The binder covers a mostly helical surface on a chromo domain-containing protein from Mucor, where acidic, aromatic and small nonpolar side chains lie close together, with strand and loop residues at the edge.

The target sequence, which may be one domain of the protein: MYIPPELNYDSDEDSKLEAAREKLKAKYKDMRIEKVTRRFKNATGQVKYSVIWANNPIEEMVPSKALQDHKDWDLVEHFEYQQAIRAAKKDKIY

The starting binder, a 112-residue nanobody: EVQLVESGGGLVQAGGSLRLSCVASGITISKTLLAWYRQPPGNERDWVATIYRGYTVYADSVKGRFTVSRDNAKNTLYLQMNSLEPEDTATYYCWDFKNDIWGQGTLVTVSS

Folding the sequences together gives this model.
């Protein structure tokens, strides 16, 4: 099921959120994604992905906004496309 | 700055056709995941179709009647809507997954 992203923002909180995202982007910049396994959305509309990194067998929950410029972003897009296919098939199968 | 601008909505009789456009700026649409959604009056926004790298998937309610395409030279996403029904009446939105950006919407009204 697709849920539209949150459109509201607080301008002061937007500056803090941007700084936090930039720190996370720097943290993940040189890491390679092996697999995206799940999507989570919290009550405020923020999206995170469960990511398995190439050299780390433990899944990590990573904010979507920290991955949008990542070199392996196409794996997140592929995961989302597969979710859309599953949603369409569930309507037919159930 | 990333912007999506929908156009092509209007009033059409049942059985008719419309083509919606979504012109993108600030992104290159050729390799990104994009989607069409619609919001019927007084209802929640519903998924219509997703396009990803030349692959498409459609909601059952529009399959066979609606077609999504891209024109990379114009940086434009299209929604061709055929065999329109009154239940297709809605504001139609395009959505850029990567940047989480929506257009302003374009209203389609299908009269019986």
């Amino acid at each position: 099921m697709y849920i539209p992203p949150e459109l509201n923002y607080d301008s002061d909180e937007d500056s803090k959120l941007e700084a936090a995202r930039e720190k996370l982007k720097a943290k993940y910049k040189d890491m390679r994604i092996e697999k995206v396994t799940r999507r989570f959305k919290n009550a405020t509309g923020q999206v995170k992905y469960s990511v398995i990194w190439a050299n780390n067998p433990i899944e990590e929950m990573v904010p979507s906004k920290a991955l949008q410029d990542h070199k392996d972003w196409d794996l997140v897009e592929h995961f989302e496309y597969q979710q859309a296919i599953r949603a369409a098939k569930k309507d037919k199968i159930y | 700055e990333v912007q999506l601008v929908e156009s092509g909505g209007g009033l059409v009789q049942a059985g008719g056709s419309l083509r919606l456009s979504c012109v993108a700026s600030g992104i290159t649409i050729s390799k990104t995941l994009l989607a069409w959604y619609r919001q019927p009056p007084g209802n929640e926004r519903d998924w219509v179709a997703t396009i990803y790298r030349g692959y498409t998937v459609y909601a059952d309610s529009v399959k066979g009647r609606f077609t999504v395409s891209r024109d990379n030279a114009k940086n434009t996403l299209y929604l061709q809507m055929n065999s329109l029904e009154p239940e297709d009446t809605a504001t139609y939105y395009c959505w850029d997954f990567k940047n989480d950006i929506w257009g302003q919407g374009t209203l389609v009204t299908v009269s019986s």

Residues are numbered sequentially along each chain, not by an antibody scheme, and CDR1, CDR2 and CDR3 are the nanobody's variable loops. All structures and binding outcomes here are computed, and none is measured. Each trial mutates the reference, meaning the best design so far, and is compared with it.

## Trial 1

Q: Binder Tyr55 in CDR2 rests against target Tyr81, which neighboring Thr56 only grazes. In CDR3, Lys98 contacts target Gln68 and Trp73 and forms a salt bridge with Asp69. What do Tyr55Asn, Thr56Trp and Lys98His do together?

A: The variant comes out far behind in the prediction, with no reliable placement on the target. Histidine is shorter than lysine and mostly uncharged, so losing the salt bridge may contribute, but no mutation can be singled out.

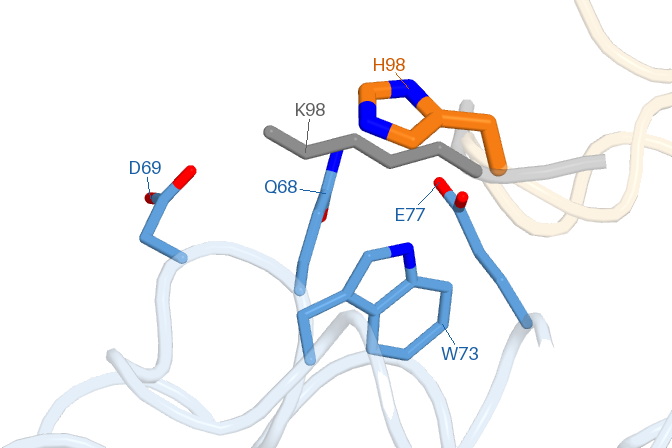
Lys98His near target Gln68, Asp69, Trp73 and Glu77, with the old side chain gray, the new one orange and target residues blue. Dashes in these pictures mark polar contacts in a single prediction; the discussion ignores those that don't recur across predictions.

## Trial 2

Q: The binder's Phe97 in CDR3 lies against target Trp73, Val76, Glu77 and Glu80. How does Phe97Leu fare?

A: It is predicted to be harmless, and the reference stays. Leucine reaches the same residues. Binder Trp47 and Thr50 gain contact with target Ala84, while Tyr52 loses its hydrogen bond to the target, so gains and losses may cancel.

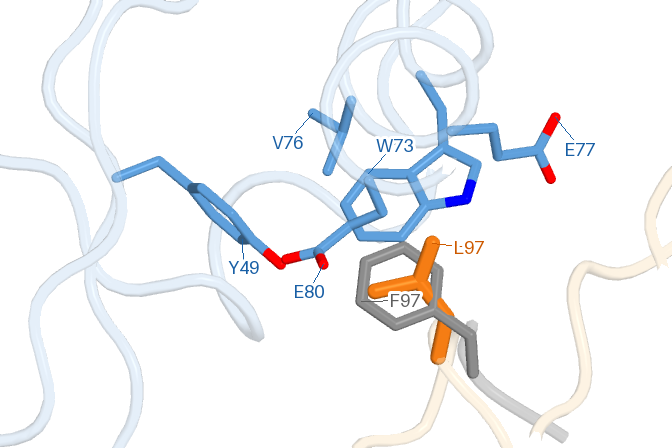
Phe97Leu among target Tyr49, Trp73, Val76, Glu77 and Glu80.

## Trial 3

Q: What happens when Tyr55Lys alone replaces the binder ring that leans on target Tyr81?

A: The mutation is predicted to boost binding, and the variant becomes the reference. Lysine keeps the Tyr81 contact, binder Thr50 now meets that ring too, and the Thr56 backbone hydrogen-bonds to it. A slim, flexible chain may let CDR2 settle better around Tyr81.

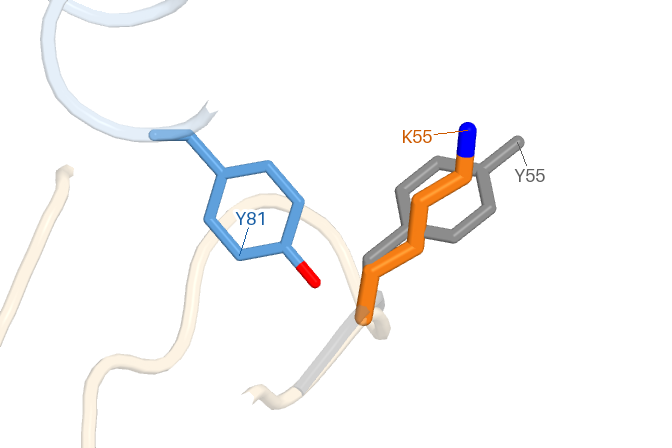
Tyr55Lys beside target Tyr81.

## Trial 4

Q: Binder Tyr52 in CDR2 hydrogen-bonds to the backbone of target Asp74 and contacts Glu77, His78 and Tyr81. Binder Val57 touches target Tyr81, Ala84 and Ile85, and Phe97 sits by Trp73 and Val76. What follows from Tyr52Asp, Val57Glu and Phe97Tyr?

A: The combination is computed to be highly unfavorable, and no dependable complex emerges. Plausibly Asp52 is repelled by the target's acids and Glu57 brings charge onto a nonpolar patch, though the three effects are not separated.

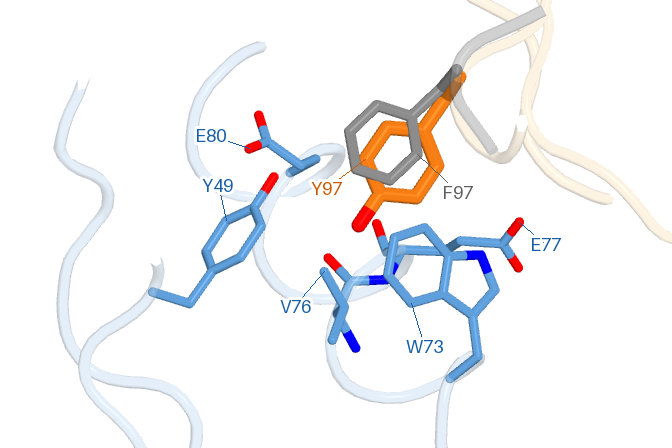
Phe97Tyr laid onto the earlier design's pose, with target Tyr49, Trp73, Val76, Glu77 and Glu80.

## Trial 5

Q: Binder Thr56 bonds through its backbone to target Tyr81, Tyr58 skims target Ala88, and Lys98 pairs with target Asp69. What is the effect of Thr56Gln, Tyr58Asn and Lys98Tyr?

A: This variant is expected to be a weaker binder. Positions 56 and 58 keep their contacts, and Tyr98 still meets Gln68 and Trp73, but a hydrogen bond to Asp69 replaces the salt bridge. The missing positive charge is a reasonable, unproven suspect.

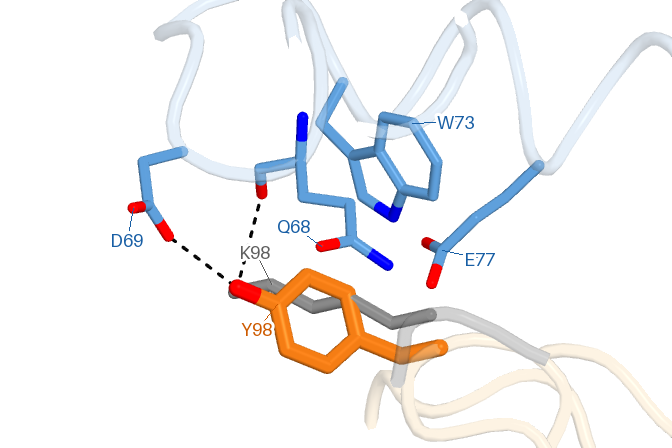
Lys98Tyr with target Gln68, Asp69, Trp73 and Glu77.

## Trial 6

Q: With Lys55 in the reference, binder Phe97 still covers target Trp73, Val76, Glu77 and Glu80. What does Phe97Leu do here?

A: It is predicted to diminish binding. Leucine misses Val76 and the binder shifts, losing the bond from Thr56 to target Tyr81 and the contact of Val57 with target Ala84. Since that bond arrived with Lys55, the cost of this swap probably depends on how CDR2 is seated.

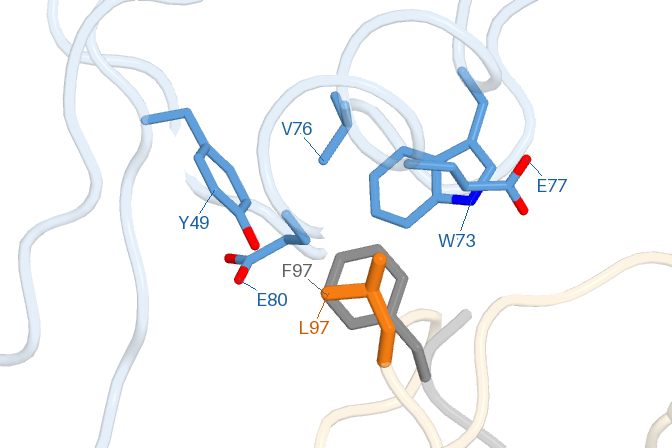
Phe97Leu with target Tyr49, Trp73, Val76, Glu77 and Glu80.

## Trial 7

Q: Asp100 in the binder's CDR3 has no lasting contact with the target. What comes of Asp100Phe?

A: The prediction puts it far behind the reference. The new ring reaches target Ser64 and Lys65, but binder Phe97 loses Trp73 and Val76, and Thr50 trades Tyr81 for Ala84. Bulk at this edge seems to pull the loop out of its arrangement.

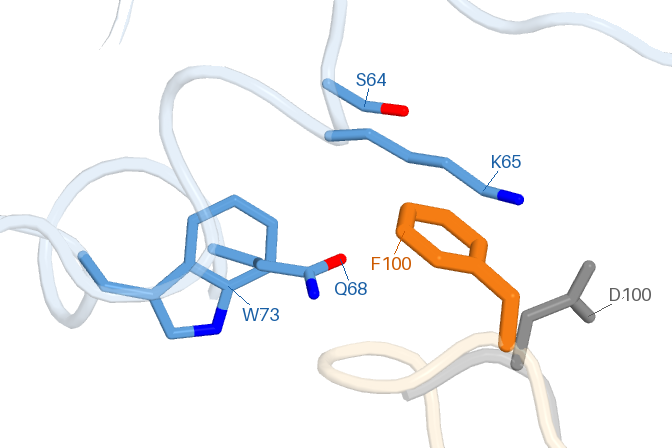
Asp100Phe near target Ser64, Lys65, Gln68 and Trp73.

## Trial 8

Q: Binder Tyr52 lies across target Glu77, His78 and Tyr81 and bonds to the Asp74 backbone. How does Tyr52Trp compare?

A: The variant is expected to be a stronger binder and takes over as the reference. Tryptophan keeps the ring contacts and hydrogen-bonds to Glu77 instead, while binder Thr50 adds target Ala84. A broad ring carrying a hydrogen-bond donor likely suits this partly aromatic, partly acidic spot.

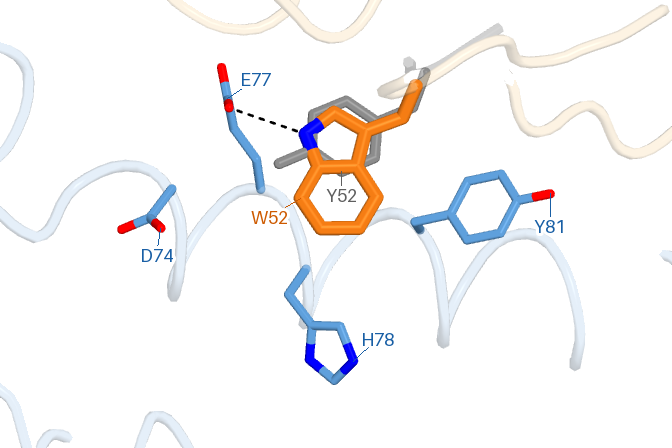
Tyr52Trp with target Asp74, Glu77, His78 and Tyr81.

## Trial 9

Q: Thr32 in the binder's CDR1 just brushes target Glu77. Where does Thr32His leave the design?

A: It comes out about level in the prediction and is not kept. Histidine's contact is equally faint, which suggests a peripheral position.

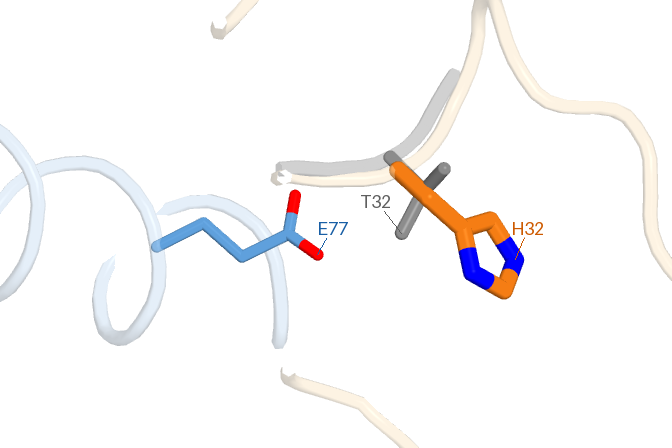
Thr32His near target Glu77.

## Trial 10

Q: Binder Val57 nestles against target Tyr81, Ala84 and Ile85. What does the extra carbon of Val57Ile bring?

A: The mutation is computed to be unfavorable. Isoleucine keeps Tyr81 and Ile85 and reaches Ala88, but both it and binder Thr50 lose Ala84. The longer side chain may hold CDR2 away from that part of the helix.

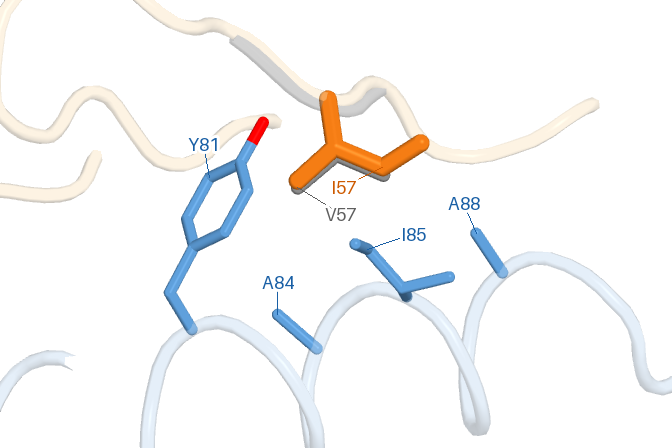
Val57Ile against target Tyr81, Ala84, Ile85 and Ala88.

## Trial 11

Q: Binder Thr50 in CDR2 touches target Tyr81 and Ala84, the Thr56 backbone bonds to Tyr81, and Asn99 in CDR3 grazes target Lys65 and Gln68. What about Thr50Ile, Thr56Ser and Asn99Asp together?

A: The set is predicted to be harmful. Ser56 preserves the backbone bond, but Ile50 loses Ala84 and Asp99 retains only a faint contact with Gln68. Extra bulk at 50 or another acid near an acidic surface could be responsible.

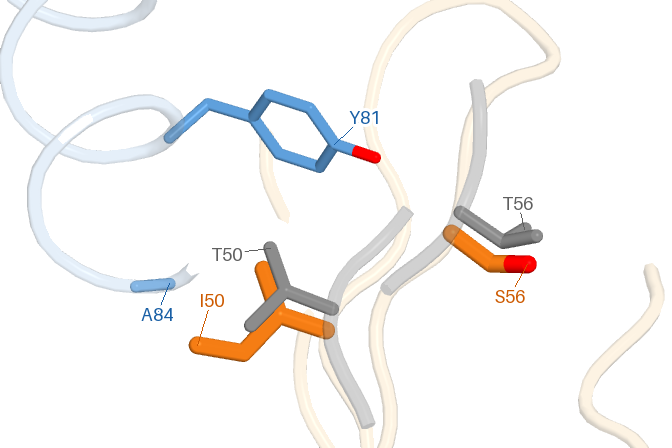
Thr50Ile and Thr56Ser with target Tyr81 and Ala84.

## Trial 12

Q: Thr50Val swaps a hydroxyl for a methyl where the binder meets target Tyr81 and Ala84. What is the result?

A: Predicted binding is essentially unchanged, so threonine stays. Valine keeps Ala84 and lets go of Tyr81. The hydroxyl appears dispensable when size and shape are preserved.

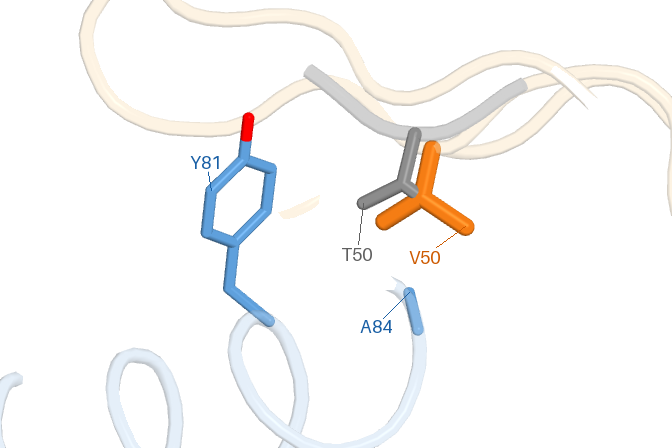
Thr50Val with target Tyr81 and Ala84.

## Trial 13

Q: Binder Ile29 in CDR1 has no persistent target contact. Phe97 lies on target Trp73, Val76, Glu77 and Glu80, while Lys98 meets Gln68 and Trp73 and pairs with Asp69. How do Ile29Val, Phe97Asn and Lys98Arg fare?

A: They come out ahead in the prediction, and all enter the reference. Asn97 gives up the ring's contacts and hydrogen-bonds to target Tyr49. Arg98 keeps Gln68 and Trp73 but forms its salt bridge with Glu77. Binder Asn99 gains hydrogen bonds to target Lys65 and Gln68, framework Trp47 reaches target Ala87, and Val29 stays clear. The new polar network probably explains the gain, although no mutation is tested alone.

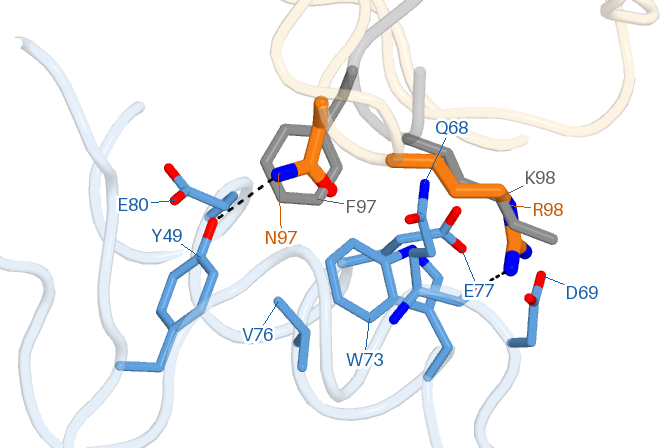
Lys98Arg and Phe97Asn with target Tyr49, Gln68, Asp69, Trp73, Val76, Glu77 and Glu80.

## Trial 14

Q: Thr28 in the binder's CDR1 makes no regular contact with the target. Does Thr28Ile matter?

A: It is computed to be neutral, and the reference stands. Isoleucine also stays off the target, so its nonpolar surface presumably has nothing to cover.

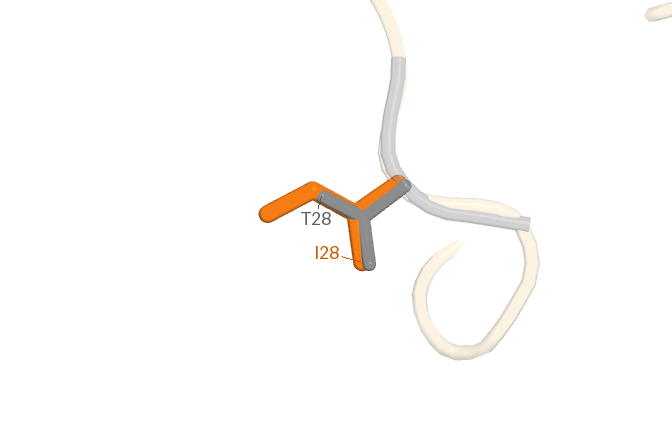
Thr28Ile, with no target residue close enough to draw.

## Trial 15

Q: With CDR3 altered, binder Thr32 still only skims target Glu77. What does Thr32His do in this setting?

A: The mutation is predicted to be harmless and is left out. Histidine again makes only glancing contact, apparently too little to matter.

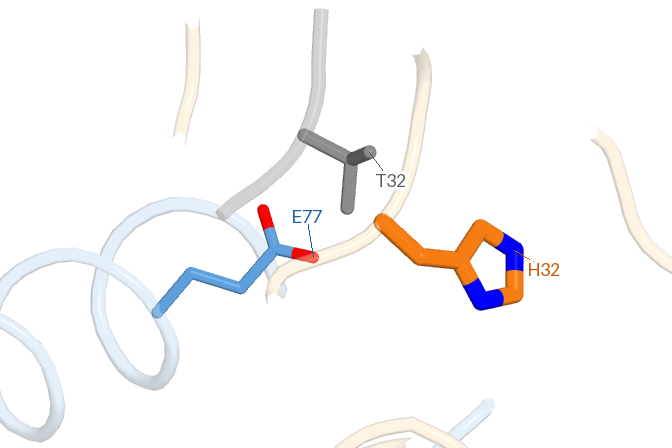
Thr32His beside target Glu77.

## Trial 16

Q: Gly54 in the binder's CDR2 forms no stable target contact. How does Gly54Asp turn out?

A: The variant is expected to bind about as well as the reference, which remains. Aspartate does not engage the target either, so its charge is probably too remote to count.

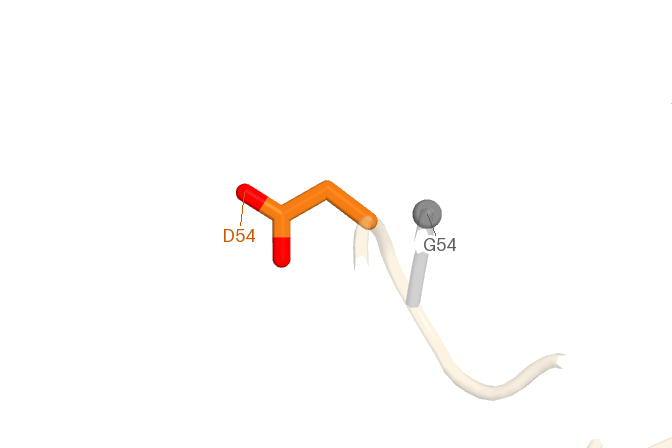
Gly54Asp, with no target residue near enough to show.

## Trial 17

Q: In CDR1, binder Lys31 grazes target Glu77, and Leu33 sits against Glu77, Glu80 and Tyr81. The Thr56 backbone bonds to Tyr81. What do Lys31Arg, Leu33His and Thr56Val produce?

A: They are predicted to diminish binding greatly, leaving no trustworthy bound arrangement. A polar ring replacing the centrally placed leucine is the likeliest cause, but the other mutations cannot be cleared.

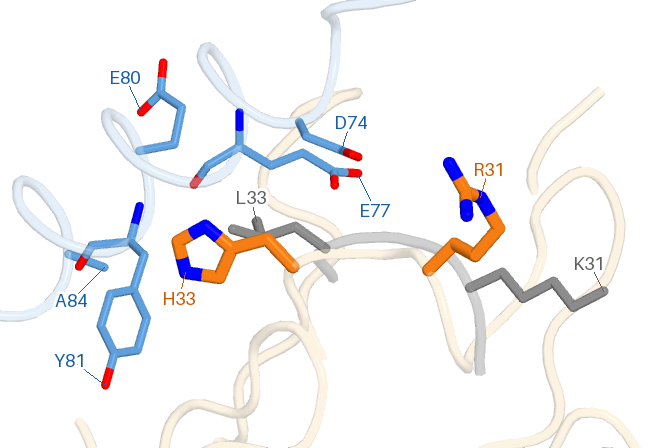
Leu33His and Lys31Arg with target Asp74, Glu77, Glu80, Tyr81 and Ala84.

## What the predictions favor

The best design overall is the reference from trial 13, carrying Ile29Val, Tyr52Trp, Tyr55Lys, Phe97Asn and Lys98Arg. It comes out far ahead of the start in the prediction, with a confidently modelled interface.

Its sequence: EVQLVESGGGLVQAGGSLRLSCVASGITVSKTLLAWYRQPPGNERDWVATIWRGKTVYADSVKGRFTVSRDNAKNTLYLQMNSLEPEDTATYYCWDNRNDIWGQGTLVTVSS

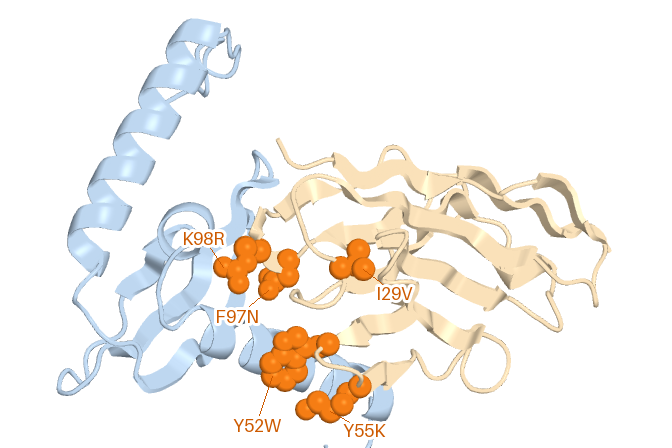
The final complex, with the target pale blue, the binder pale orange and side chains that differ from the start as orange spheres.

Around target Glu77 and Tyr81, the predictions favor tryptophan at binder position 52 and lysine at 55, each supported by a single mutation, alongside the retained Leu33 and the backbone bond from Thr56. Near target Ala84 they favor compact side chains, valine at 57 and threonine or valine at 50, with framework Trp47 covering the target's alanines.

In CDR3 they favor Asn97 and Arg98 as a set, with the unchanged Asn99, bonding to target Tyr49, Lys65, Gln68 and Glu77. Both variants lacking lysine or arginine at 98 fall behind, though each carries other mutations. The swaps tried at binder positions 28, 32 and 54 make little predicted difference.

The predictions argue against isoleucine at 57 and phenylalanine at 100, and against assuming that leucine at 97 is tolerated in every setting. Less certainly, because the evidence comes from combined mutations, they discourage acids at 52 and 57 and histidine at 33.